User: The target is the bromodomain of human Bromodomain and PHD finger-containing protein 3: LELMPFNVLLRTTLDLLQEKDPAHIFAEPVNLSEVPDYLEFISKPMDFSTMRRKLESHLYRTLEEFEEDFNLIVTNCMKYNAKDTIFHRAAVRLRDLGGAILRHA

The starting design is an 89-residue minibinder: SARYEFFRAAKERIREIYKNALEEGASNEEAAERLKKYFDEIIEKSGLSEEDAAFVRTVLKQLLNLVATRNLSLEQFDKLLEIVEEVFQ

Backbone model:
């Protein structure tokens, strides 16, 4: 792990994080046609497909920039969705499991 | 809680219905419809309060929407059921 090129490290990390979203809840951007009020609550939408595009376009220069986007996936969902929903609980699980993954990256 | 005990009692049958739909090659929409029929039946028979039944219906609708729109393996469905169980705790 310590000998991995940076882009390989990020791609491996992203794959591991996405495995913790088995229901594909965070795979694609929130559909604003289906959720028209979303941007009233969420200023910077984020999802795994957007992170993958940014990674492949070499837009992440540091692990911190990558982690910031991952944290947006989690915090956006927890902010928009009530605690007693599948979506909020899925975000909590992703935060906890992803935190463990990021500590080893 | 009554919500939690309701779901715990149904979970194995819910899993079985989804597994059978996958084995039969059912579409996502058909799998969701089979689950919806089961949910409607067991909620009606449950004896849950009006408040608890409404909450259960809301959460299970979220589950149905995910089933209808995602290609979930049985293992992925099992993990989703764990999340649903946590919601009801």
């Amino acid at each position: 792990l310590e000998l991995m090129p940076f882009n390989v490290l990020l791609r491996t990390t992203l794959d591991l994080l996405q495995e913790k979203d088995p229901a594909h809840i965070f795979a694609e951007p929130v559909n604003l046609s289906e959720v028209p009020d979303y941007l009233e609550f969420i200023s910077k939408p984020m999802d795994f497909s957007t992170m993958r595009r940014k990674l492949e376009s070499h837009l992440y220069r540091t692990l911190e920039e990558f982690e910031e986007d991952f944290n947006l996936i989690v915090t956006n969902c927890m902010k928009y969705n009530a605690k007693d929903t599948i979506f909020h609980r899925a975000a909590v699980r992703l935060r906890d499991l992803g935190g463990a993954i990021l500590r080893h990256a | 809680s009554a919500r939690y005990e309701f779901f715990r009692a149904a979970k194995e049958r819910i899993r079985e219905i989804y597994k059978n739909a996958l084995e039969e090659g059912a579409s996502n929409e058909e799998a969701a419809e089979r689950l919806k029929k089961y949910f409607d039946e067991i909620i009606e028979k449950s004896g849950l309060s009006e408040e608890d039944a409404a909450f259960v219906r809301t959460v299970l609708k979220q589950l149905l929407n995910l089933v209808a729109t995602r290609n979930l393996s049985l293992e992925q469905f099992d993990k989703l059921l764990e999340i649903v169980e946590e919601v009801f705790q």

How does it sit on the target?

Reply: All structures and binding outcomes here are computed, not measured. The binder uses helices 3 and 4 and the loop between them. Its V59, Q62, I83, V84 and V87 gather around target I86. Binder L66, R70, L72, Q76, K79 and L80 line the target loop from P22 to I25, while binder E82 and E86 form salt bridges with target R93.

User: Imagine the starting design with Q62E/E82D/Q89A. How does its affinity compare?

Reply: Predicted affinity is lower, so the start remains the running best. Binder E62 keeps the hydrogen bond to target I86's backbone but loses touch with target F87. The shorter D82 only grazes target R93, giving up the salt bridge, and binder position 89 has no lasting contact either way. Either loss could matter, but this trial cannot separate them.

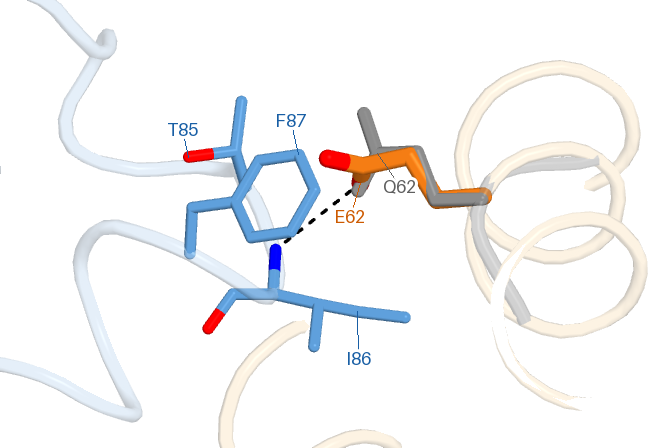
Q62E beside target T85, I86 and F87, with the old side chain gray, the new one orange and target residues blue. Each close-up shows one of several predicted models, with close polar atoms joined by dashes; the description keeps to bonds found in a majority of the models.

User: What happens to binding with Q62V/Q76F?

Reply: It is predicted to deteriorate sharply, and the pair is dropped. Binder Q62 ordinarily lies against target T85, I86 and F87, and Q76 against target P22, but the variant cannot be placed reliably. Valine cannot make glutamine's side-chain hydrogen bond, and phenylalanine adds bulk, so either change may be responsible.

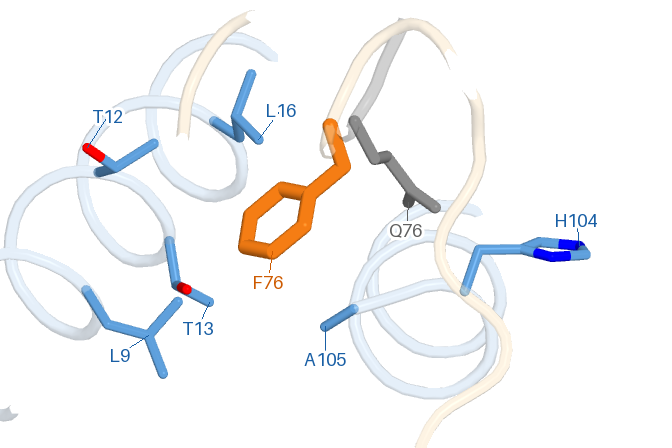
Q76F, with the old binder overlaid on the new pose and target L9, T12, T13, L16, H104 and A105 drawn.

User: Any binding penalty from K36A?

Reply: None is predicted, and no bonus either, so K36 stays. This position on binder helix 2 has no stable target contact as lysine or alanine, which probably explains the tolerance. Binder R70 loses its hydrogen bond to target A23's backbone at no evident cost.

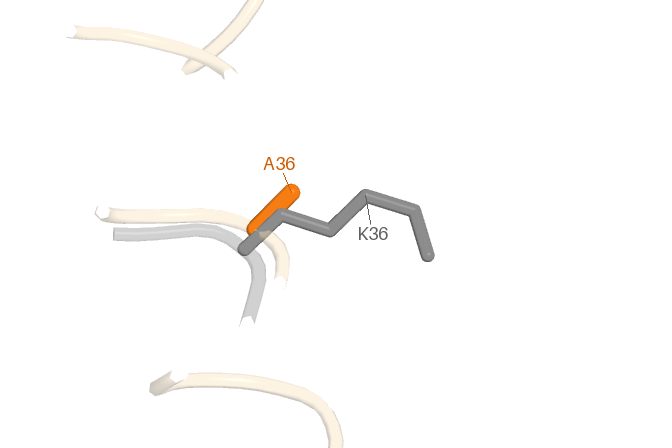
K36A, with no target residue near enough to draw.

User: Does L80F reduce the binder's hold on the target?

Reply: Yes, the modelled hold is greatly reduced, and the change is rejected. L80, on binder helix 4, rests against target A23. A rigid aromatic ring may fit poorly in these surroundings, though the variant's placement is too uncertain to show that.

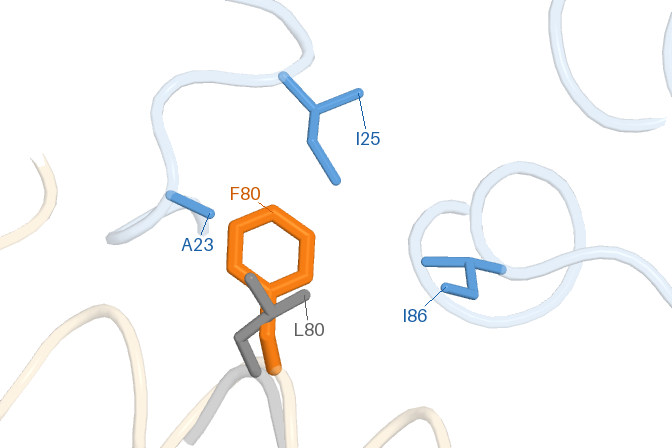
L80F with target A23, I25 and I86.

User: I need a binder at least as good as the running best. Does Q62E/Q76D clear that bar?

Reply: Yes, it is predicted to match the running best, without replacing it. Binder E62 retains glutamine's contacts and hydrogen bond, and D76 still meets target P22. Since Q62E is tolerated here, E82D becomes a likelier culprit in the first trial, although it is not isolated.

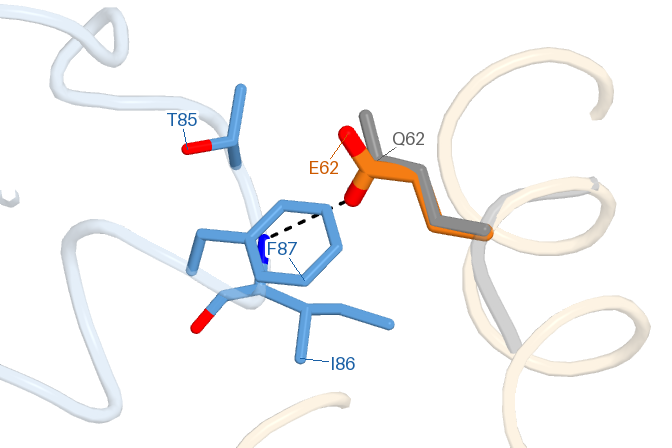
Q62E with target T85, I86 and F87.

User: Suppose the only change is N65Y. How does affinity compare?

Reply: Computed affinity is higher, and this becomes the running best. N65, on binder helix 3, makes no consistent contact, whereas tyrosine leans against target E34 and hydrogen-bonds to it. Its longer reach and terminal hydroxyl probably let it engage an acidic loop residue that asparagine misses.

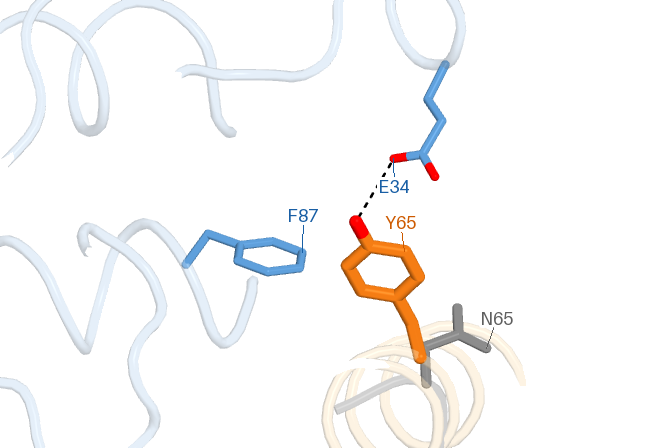
N65Y with target E34 and F87.

User: What happens when the binder also carries T58S/Q76E/K79E?

Reply: Binding is predicted to improve slightly, and all three carry forward. On binder helix 4, both positions still touch target P22, while E76 adds a hydrogen bond to target H24 and E79 a salt bridge to target R93. Binder position 58 stays out of contact. Meanwhile, binder E82 and E86 lose their bridges to that arginine, and binder I83 loses target I86. The new carboxylates seem to suit their partners, with these losses perhaps limiting the gain.

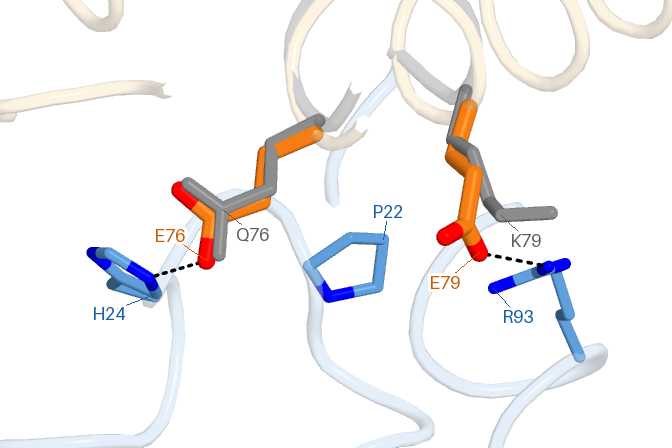
Q76E/K79E with target P22, H24 and R93.

User: Is there a penalty for F55K/I83D/V87D?

Reply: Yes, a large predicted one, so none is kept. In the running best, binder F55 touches target D84, I83 lies along target R89, A90 and R93, and V87 covers target D84, T85, I86 and R89. The variant has no dependable bound arrangement. Burying charges in place of hydrophobic side chains is probably costly even near arginines, but no single change can be blamed.

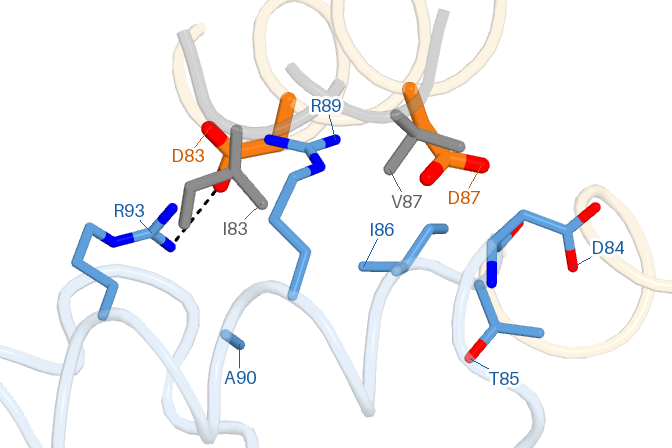
I83D/V87D with target D84, T85, I86, R89, A90 and R93.

User: Does F55S/R70T loosen the hold?

Reply: No, the expected hold is about the same, and the running best stands. Serine at binder position 55 gives up the contact with target D84. In the binder loop, T70 still touches target H24 but lacks arginine's hydrogen bond to its backbone. Neither large side chain appears essential, although a new hydrogen bond from binder E79's backbone to target R93 may compensate.

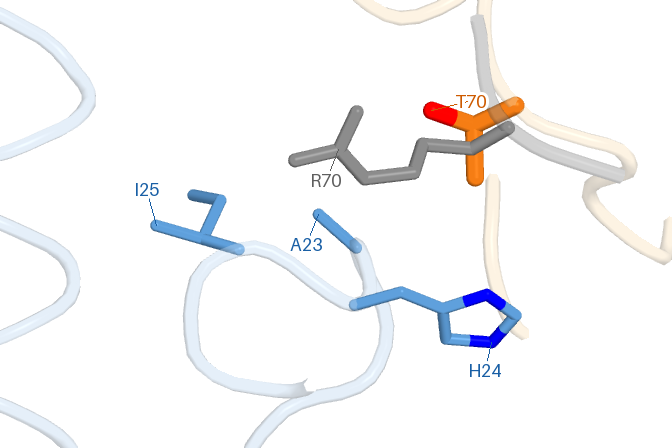
R70T with target A23, H24 and I25.

User: Is V59I at least as good as the running best?

Reply: Yes, it comes out level in the predictions, and V59 is retained. Both side chains reach from binder helix 3 to target I86, suggesting room for an extra carbon but little reward for it.

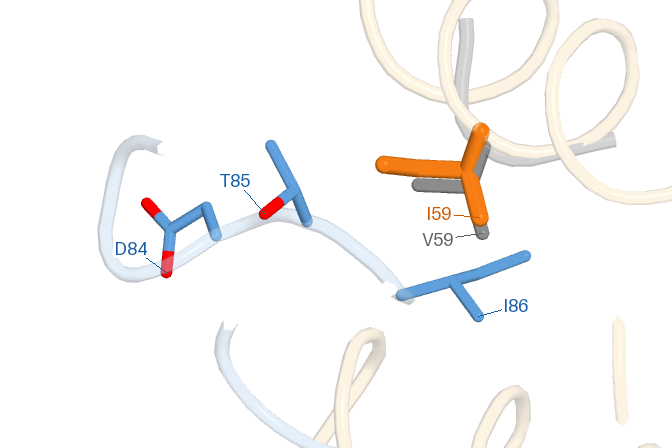
V59I with target D84, T85 and I86.

User: Picture the running best with just V84L. Where does its affinity land?

Reply: Lower, by prediction, so V84 stays. Both residues touch target I86 from binder helix 4. Elsewhere, binder L66 loses target F87 and R70 stops resting against target H24, although binder E86 regains its salt bridge. The longer leucine may nudge the binder out of its close fit.

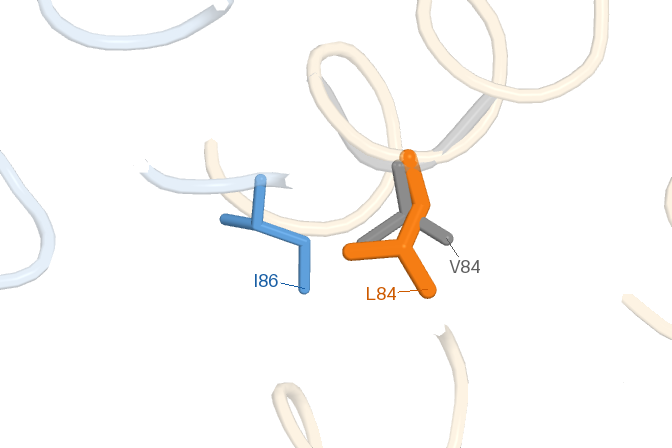
V84L with target I86.

User: What does I83V do to binding?

Reply: Predicted binding deteriorates, and I83 remains. The smaller valine on binder helix 4 picks up target I86 but loses target A90. Binder E79 also loses its bridge to target R93, and V87 its contact with target R89, while binder E86's bridge returns. Isoleucine's extra carbon may help seat the binder against this target helix.

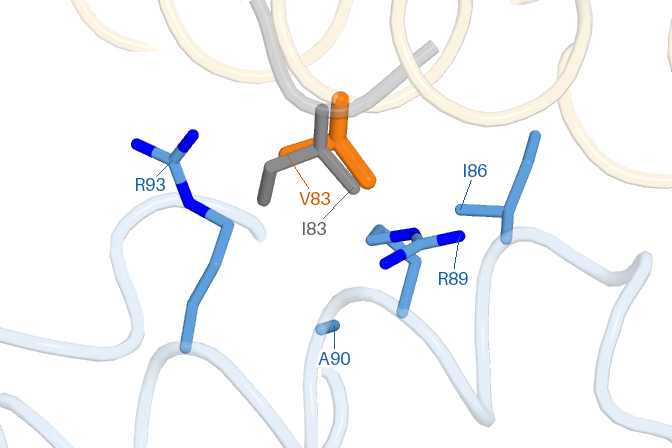
I83V with target I86, R89, A90 and R93.

User: Any penalty from E76Q/V87Q?

Reply: Yes, the computed penalty is large, and both are discarded. Binder Q76 keeps target P22 but loses target H24. Binder Q87 gains hydrogen bonds to target R89 and the backbone of target D84, yet binder F55, Q62 and L66 each lose a contact. A longer polar side chain may disturb the fit that valine allows, though the reversal at binder position 76 could contribute too.

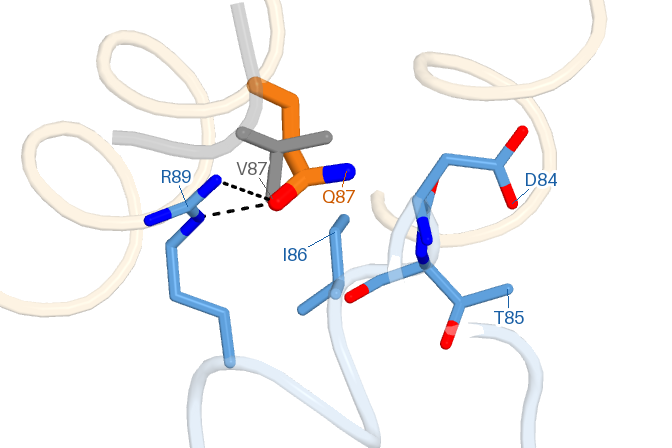
V87Q with target D84, T85, I86 and R89.

User: Does L72M/L80F weaken the hold?

Reply: No, the predicted hold becomes slightly firmer, making this the running best. Both positions keep touching target A23, while M72 in the binder loop adds target P22 and F80 adds target I86. Binder N71's backbone gains a hydrogen bond to target H24, although binder E79 loses its salt bridge.

L80F alone fares very poorly in the starting design, so its effect appears to depend on context. Flexible methionine may make room for the ring, but the binder now also carries N65Y and T58S/Q76E/K79E, so L72M cannot take sole credit.

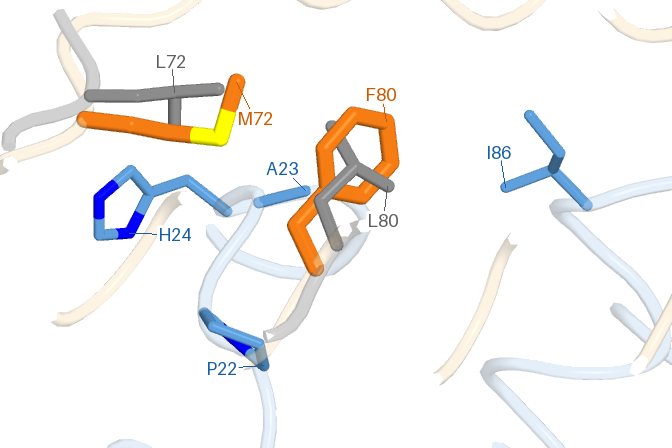
L72M/L80F with target P22, A23, H24 and I86.

User: Which design is best overall?

Reply: The one carrying T58S/N65Y/L72M/Q76E/K79E/L80F, which has a confidently modelled interface and is predicted to bind far better than the start: SARYEFFRAAKERIREIYKNALEEGASNEEAAERLKKYFDEIIEKSGLSEEDAAFVRSVLKQLLYLVATRNMSLEEFDEFLEIVEEVFQ

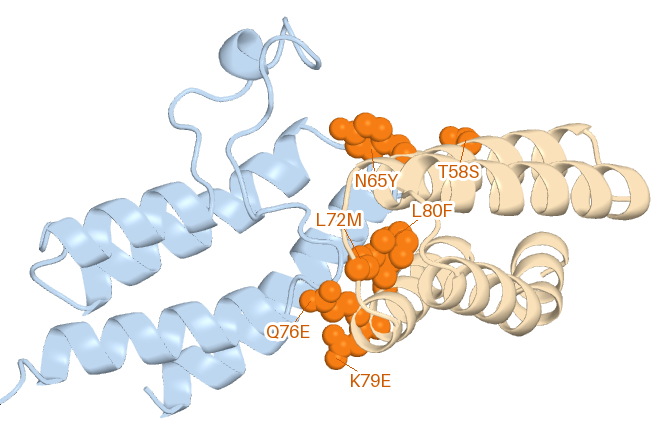
The whole final complex, with the target pale blue, the binder pale orange and side chains that differ from the start as orange spheres.

User: What does this target want from a binder?

Reply: The predictions favor a closely fitted hydrophobic patch around target I86 and its helix. On the binder, that means valine or isoleucine at 59, isoleucine over valine at 83, valine over leucine at 84, and probably valine at 87. Glutamine or glutamate at binder position 62 supplies a hydrogen bond to target I86's backbone.

Around that patch, they favor binder Y65 reaching target E34, the one gain traced to a single change. Binder M72, E76, E79 and F80 line the target's P22 to H24 loop, though their support comes only from combined changes. Binder positions 36, 55 and 70 look more forgiving.

The predictions argue against combinations that put charged or polar residues into the hydrophobic patch, against Q62V/Q76F, and against introducing F80 without its accompanying changes. Extra hydrogen bonds or salt bridges do not seem to make up for a disturbed fit.